# A minibinder against a Desulfogranum marinum roadblock/LC7 protein

The binder covered a helix, an exposed strand edge and the loop between them on the target, a roadblock/LC7 domain-containing protein from Desulfogranum marinum. All structures here were modeled, and every statement about binding is a prediction drawn from those models, not a measurement.

Target sequence: MATVKDFLARVNTIEGVGGCLLVKDDGHILAHLVDGPADYSSLIAICSKQALAIMETSGFSFFRSLSFAQSKGQGLHIFPLQQYYLGVIQQPGYPVEKVISQVNHLLSHVKAGSSKK

Starting sequence of the 64-residue binder: NKKFLENVKKLLKLAKKYENKKGVSAEAIFDKKKKYLQIKAKTKDDDDDDDDDEEEWTVKILFD

Predicted structure:
């Protein structure tokens, strides 16, 4: 099994990804491959709490991803992963849906190893 | 970087308001069958922005 850092390195190989980090729901950084991770960690925790609130009022029990994308600029994507949240920083000029799709592909490999349920 | 993070916070507040309010300041699509909420919004940092006074954002939540 690859380490957490090995997983983040794979996320960073995705075209258009400019960094990533793994954050607990209180903002604690488990691991990161991004400059200035503290600028992102609390935001990821706050945004995840709001996504959970929206999910609950919408009648769902889980959210797969939360994305913020500027049409001509940077993007931020948040993916729940077990008890953590994967934050992915997208570089400008890449399609949002492509980054989401490629991250979900990597996550399916992780979940297939533990989610054979 | 700082401006990006502030805009992310603004867009999150917009998404949260959608859960509590029918009238949002932006276009929102909630598709319960396809399990997503998408908000397209324009944000304005202040009047000093150069030729991009408004930034166009997409906030998307995929549910499971």
């Amino acid at each position: 099994m690859a380490t957490v850092k090995d997983f983040l390195a794979r996320v960073n190989t995705i075209e258009g990804v400019g960094g990533c980090l793994l954050v607990k729901d209180d903002g604690h950084i488990l691991a990161h491959l991004v400059d200035g991770p503290a600028d992102y960690s609390s935001l990821i925790a706050i945004c995840s709490k709001q996504a959970l609130a929206i999910m609950e009022t919408s009648g769902f029990s889980f959210f797969r991803s939360l994305s913020f994308a500027q049409s001509k600029g940077q993007g931020l994507h948040i993916f729940p992963l077990q008890q953590y949240y994967l934050g992915v920083i997208q570089q400008p000029g890449y399609p949002v849906e492509k980054v989401i799709s490629q991250v979900n592909h990597l996550l399916s490999h992780v979940k297939a190893g533990s989610s054979k349920k | 970087n700082k401006k990006f993070l502030e805009n992310v916070k603004k867009l999150l507040k917009l998404a949260k308001k959608y859960e509590n309010k029918k009238g949002v300041s932006a276009e929102a699509i909630f598709d319960k069958k396809k399990k997503y909420l998408q908000i397209k919004a324009k944000t304005k940092d202040d009047d000093d922005d150069d030729d991009d006074d408004e930034e166009e954002w997409t906030v998307k939540i995929l549910f499971d």

At the start, the binder's first helix lay across the target's L43, Q50 and F68, while its third strand paired with the target's strand edge. Each mutant was made from the best design so far, the current lead, and compared with it. All changes were in the binder.

## E19->F and Q38->L

With E19->F and Q38->L, binding was predicted to be far better. In the binder's helix, E19 had touched the target's I54 and hydrogen-bonded to T57, whereas F19 lay against F68, A69 and Q70. The binder's F4 also moved onto the target's T57 and S58, suggesting that the helix had shifted. Position 38, in the second strand, made no lasting contact either way. A ring settling beside the target's F68 plausibly explained the gain, though neither change was tested alone. This mutant became the current lead.

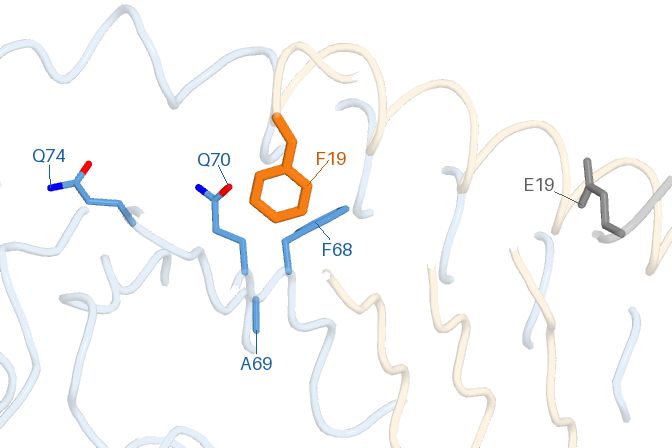
E19->F near the target's F68, A69 and Q70, with the old binder overlaid on the new pose, the old side chain gray, the new one orange and target residues blue. These views use one predicted model apiece and draw its polar contacts as dashes; a bond that most other predictions lack is treated as absent in the text.

## E55->D and I61->F

The E55->D, I61->F mutant lost a great deal of predicted affinity. In the binder's third strand, I61 had nestled among the target's A51, I54, F63 and L66. The ring also reached M55, but the binder's L37 and F63 each lost a contact, possibly through crowding. Position 55 only grazed the target's S71 and K72 with either acid.

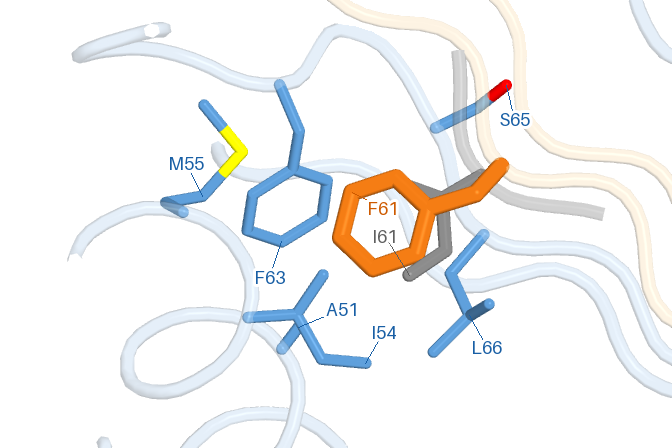
I61->F among the target's A51, I54, M55, F63 and L66.

## K32->R

Calculations indicated that K32->R was neutral toward complex formation. The binder's loop lysine had brushed the target's S58 and F60. Arginine hydrogen-bonded to the S58 backbone, a bond perhaps too exposed to add much.

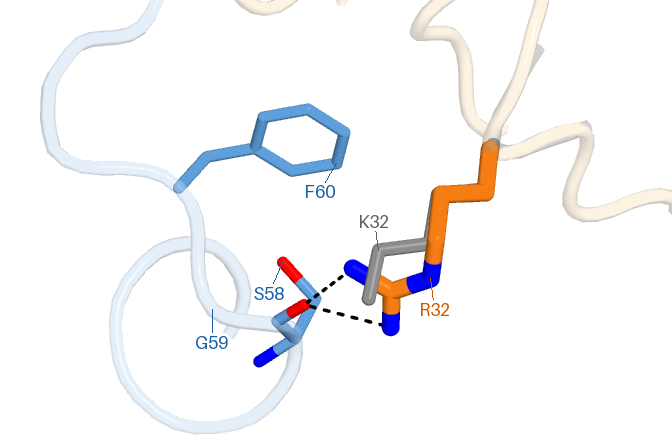
K32->R beside the target's S58 and F60.

## F4->R and K32->Y

With F4->R and K32->Y introduced, predicted affinity held steady. The binder's helix gave up most of F4's packing on the target's I54, T57 and S58, while Y32 settled against S58 and F60. Loss and gain may have canceled.

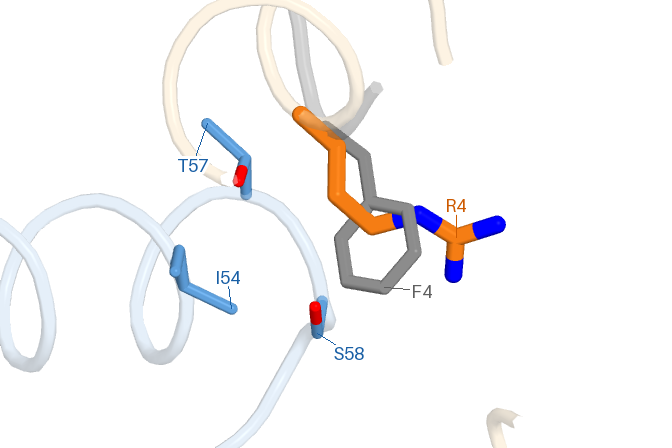
F4->R near the target's I54, T57 and S58.

## F4->T and D51->Y

The mutant carrying F4->T and D51->Y was predicted to bind more weakly than the current lead. Threonine hydrogen-bonded to the target's T57, probably a poor substitute for the ring's broad packing. In a binder loop, D51 had skimmed the target's K72, and tyrosine found no stable partner.

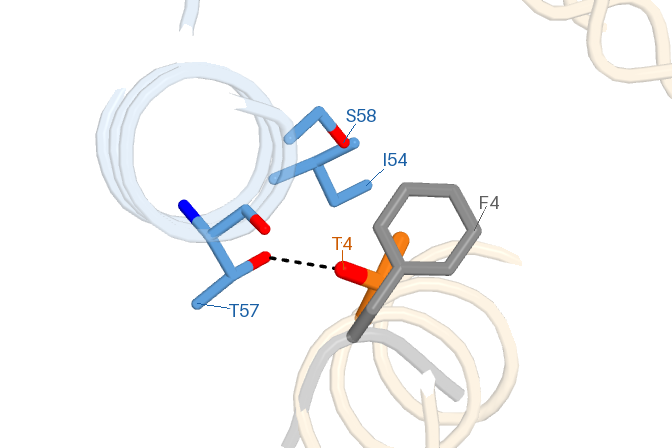
F4->T near the target's I54, T57 and S58.

## K60->R and F63->Y

With K60->R and F63->Y, binding was expected to be far poorer, and the model could not place the binder reliably. In the third strand, K60 had formed a salt bridge with the target's E97, and the binder's F63 had rested against the target's M55, F60 and F63. Arginine kept the charge, so a hydroxyl in that nonpolar pocket was the likelier, unproven, cause.

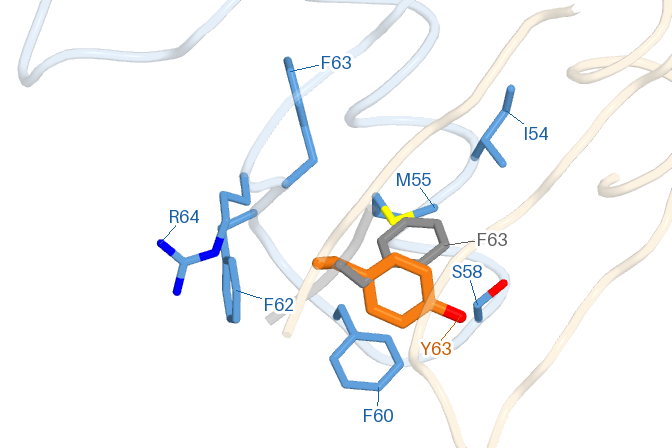
The binder's F63->Y by the target's M55, F60 and F63.

## F30->L and L37->W

The F30->L, L37->W mutant lost much of its predicted affinity and had no dependable docked position. The binder's first-strand F30 had covered the target's S58 and F60, and its second-strand L37 had touched I54. Shrinking one and enlarging the other may have spoiled the fit or the binder's own core.

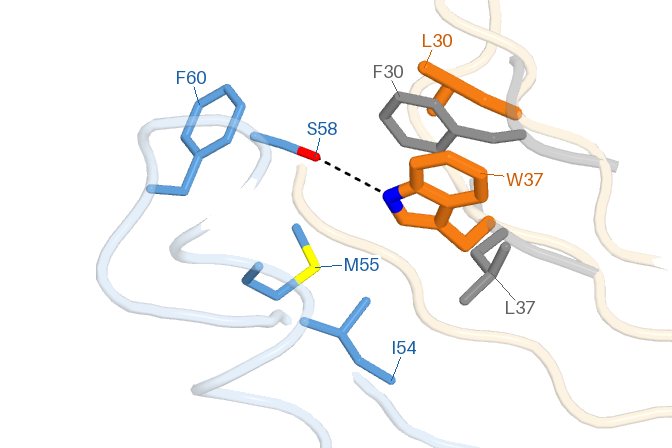
F30->L and L37->W near the target's I54, S58 and F60.

## F19->E and G23->P

Calculations indicated that F19->E with G23->P strongly disfavored complex formation. Glutamate lost the ring's packing on the target's F68 and A69 and scarcely reached Q70. This supported the value of a ring at binder position 19, although proline, which like glycine made no lasting contact, could have strained the first strand.

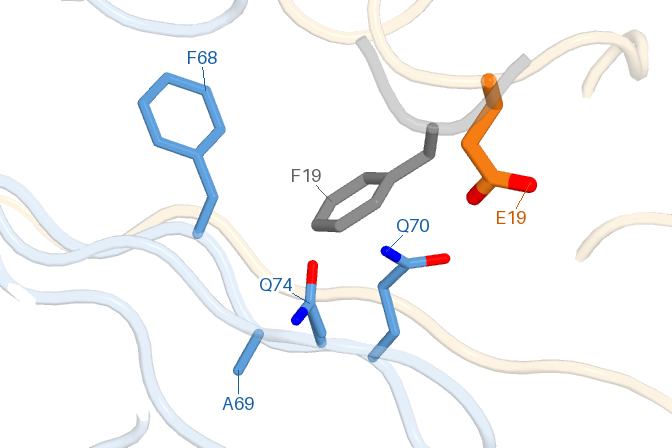
F19->E near the target's F68, A69 and Q70.

## N7->E and I61->T

With N7->E and I61->T introduced, predicted affinity fell. In the binder's helix, glutamate kept asparagine's hydrogen bonding to the target's Q50 but lost it to the A53 backbone. Threonine only skimmed the target's pocket around A51, F63 and L66, probably being too small and polar to fill it.

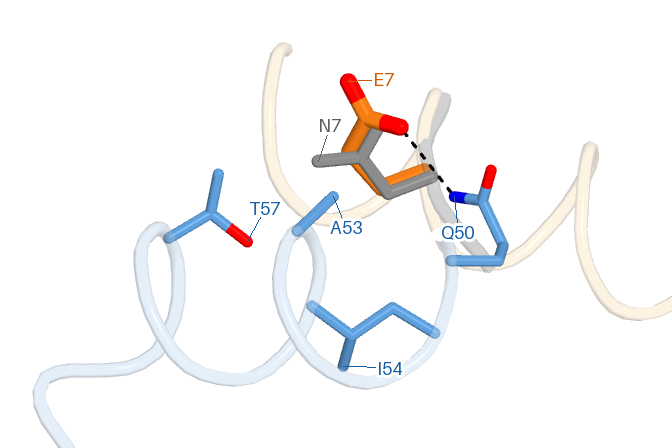
N7->E beside the target's Q50, A53 and I54.

## T58->W and L62->E

Predicted binding of the T58->W, L62->E mutant was on par with the current lead. Both third-strand positions kept their backbone hydrogen bonds, 58 to the target's A69 and 62 to R64 and S65. Tryptophan added packing on A69 and Q70 without evident benefit, suggesting that the backbone mattered most here.

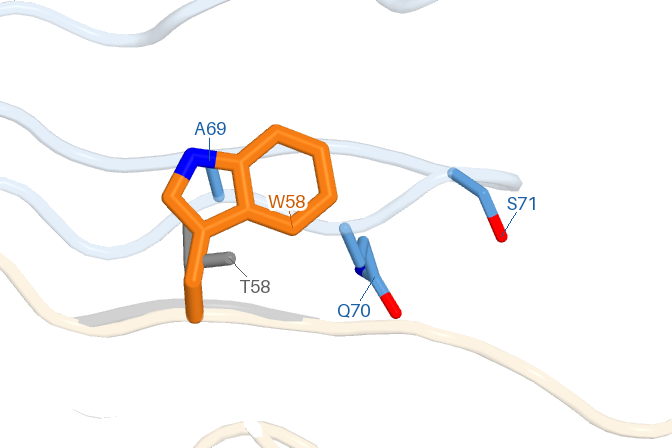
T58->W beside the target's A69 and Q70.

## Y18->F and I61->L

With Y18->F and I61->L, binding was likely to be comparable. Without its hydroxyl, the binder's helix ring still met the target's L43, F68 and L76, and added G75. Leucine, the same size as isoleucine, touched the same pocket residues.

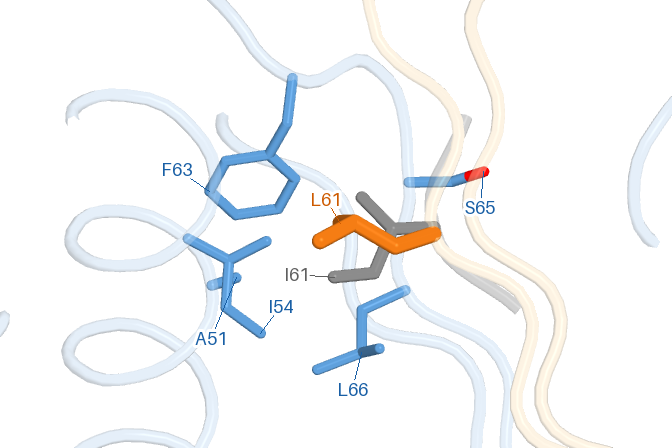
I61->L among the target's A51, I54, F63 and L66.

## I61->L and L62->Y

The I61->L, L62->Y mutant kept its predicted affinity. Leucine again occupied the target's pocket. The binder's Y62 preserved the strand pairing and hydrogen-bonded to the target's E97, with no net gain.

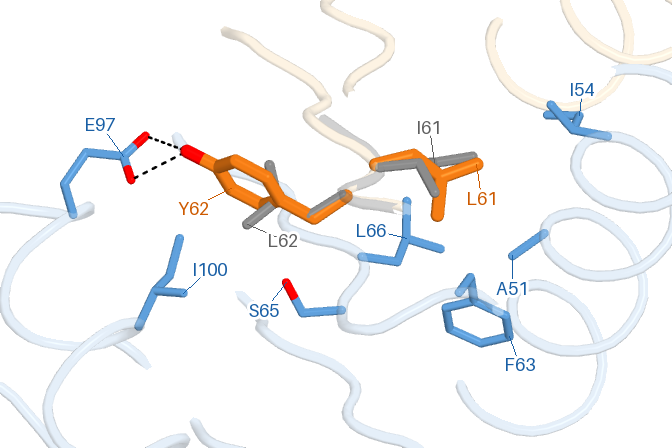
I61->L and L62->Y near the target's I54, L66 and E97.

## E55->Q

Calculations indicated that E55->Q neither helped nor hindered complex formation. Glutamate had grazed the target's S71 and K72, and glutamine grazed only S71, so the binder's charge here seemed dispensable.

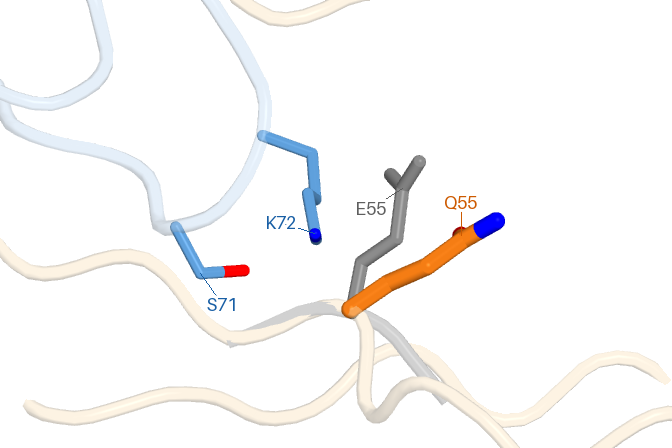
E55->Q near the target's S71 and K72.

## F4->L and F63->R

With F4->L and F63->R introduced, predicted affinity fell sharply, and no reliable complex emerged. The binder lost one ring from the target's I54, T57 and S58 and another from M55, F60 and F63. Position 4 had tolerated arginine alongside K32->Y, so charge in the latter, hydrophobic pocket was the stronger suspect.

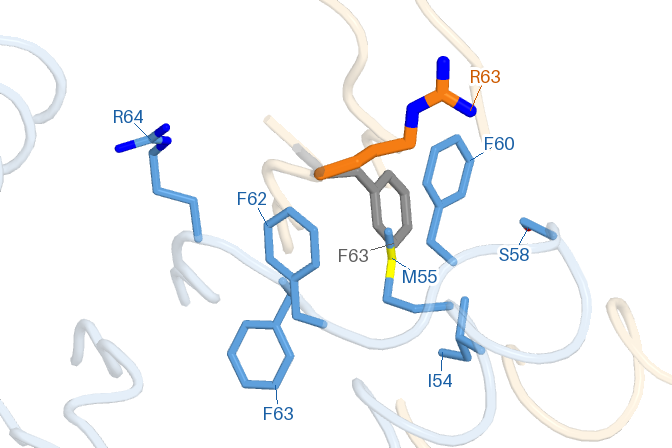
The binder's F63->R by the target's M55, F60 and F63.

## K35->L and V59->Y

The K35->L, V59->Y mutant was predicted to bind far more weakly than the current lead, and its placement was uncertain. The binder's second-strand K35 had leaned on the target's F60, and its third-strand V59 on F68. Tyrosine may have been too bulky, but the changes could not be separated.

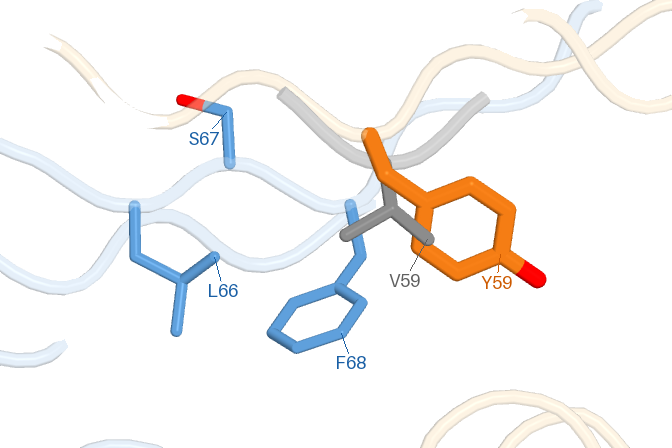
V59->Y beside the target's S67 and F68.

## W57->F

With W57->F, binding was predicted to be better. Both rings lay against the target's Q70, and the binder's neighboring E56 lost its backbone hydrogen bond to the target's S71, so the contacts did not explain the gain. This mutant became the current lead.

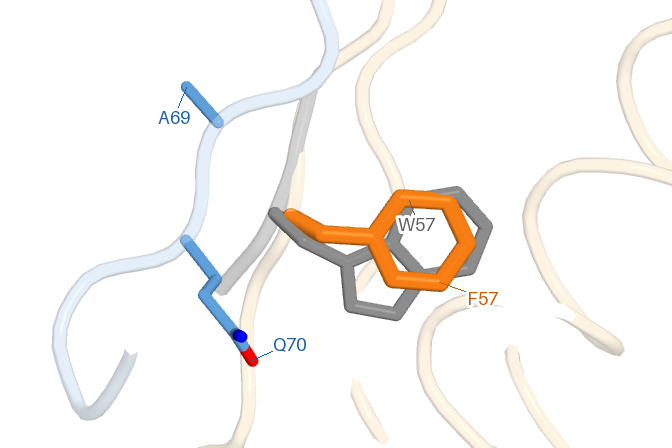
W57->F beside the target's A69 and Q70.

## V59->Q and D64->Q

The V59->Q, D64->Q mutant gained predicted affinity. The binder's Q59 still lay against the target's F68. Its terminal Q64 kept the backbone bond and packing with the target's F62 but lost the salt bridge to R64. The helix also adjusted, with the binder's N7 reaching the target's T57, L11 reaching C47 and Y18 leaving F68 and L76 for S42. Neither change could be credited alone, and both passed into the current lead.

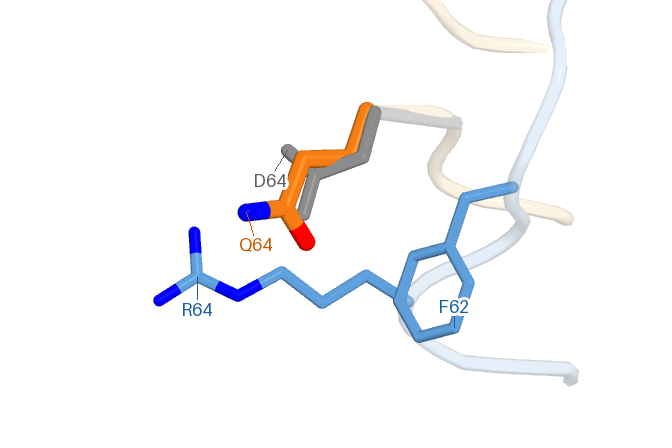
D64->Q beside the target's F62 and R64.

## K32->R

On the updated lead, calculations indicated that K32->R was again neutral. The binder's arginine traded lysine's glancing contacts for a hydrogen bond to the target's S58 backbone, and its D53 gained a salt bridge to the target's K72, without apparent benefit.

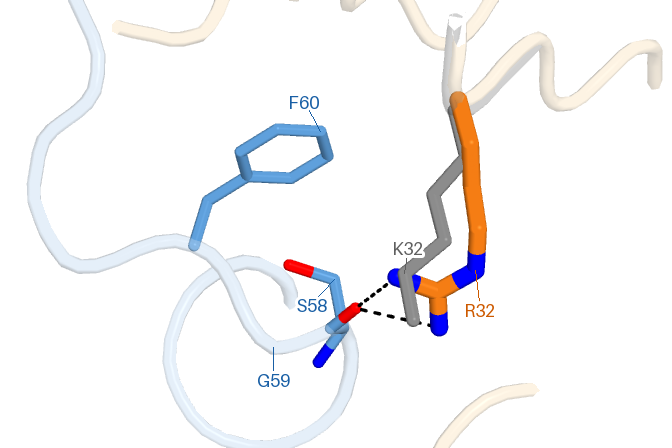
K32->R next to the target's S58 and F60.

## The final design

The best design carried E19->F, Q38->L, W57->F, V59->Q and D64->Q. It had a confidently modeled interface and was predicted to bind far better than the start.

Final sequence: NKKFLENVKKLLKLAKKYFNKKGVSAEAIFDKKKKYLLIKAKTKDDDDDDDDDEEEFTQKILFQ

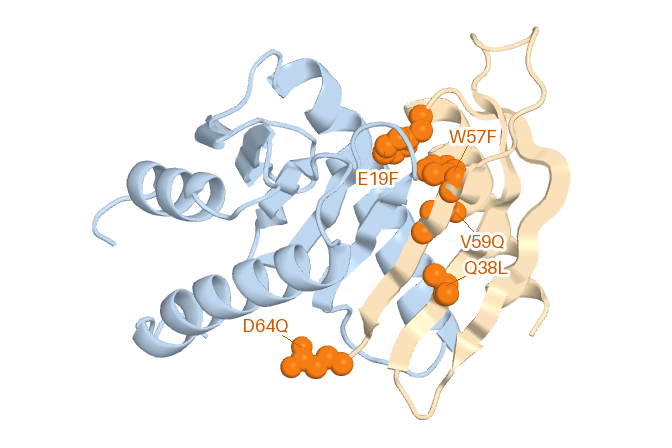
The final complex, with the target pale blue, the binder pale orange and side chains differing from the start as orange spheres.

## What the target wanted

The predictions favored a binder strand paired with the target's edge from F62 to A69, where binder positions 58 and 62 accepted very different side chains. Hydrophobic anchors seemed more selective. Binder position 61 suited isoleucine or leucine against the target's A51, I54 and L66, and position 63 suited phenylalanine against the target's M55, F60 and F63. The binder's helix fared best with phenylalanine at 19, beside the target's F68. The final design also kept F4 and N7 on the target's helix, F30 on its F60, L37 on its I54 and K60 paired with its E97.

Phenylalanine was favored over tryptophan at binder position 57, as were glutamines together at 59 and 64. Extra hydrogen bonds at the rim brought little. The predictions argued against phenylalanine or threonine at 61, tyrosine or arginine at 63, glutamate at 19, threonine at 4, tyrosine at 59 and resizing 30 and 37, although each warning came from a mutant with paired changes.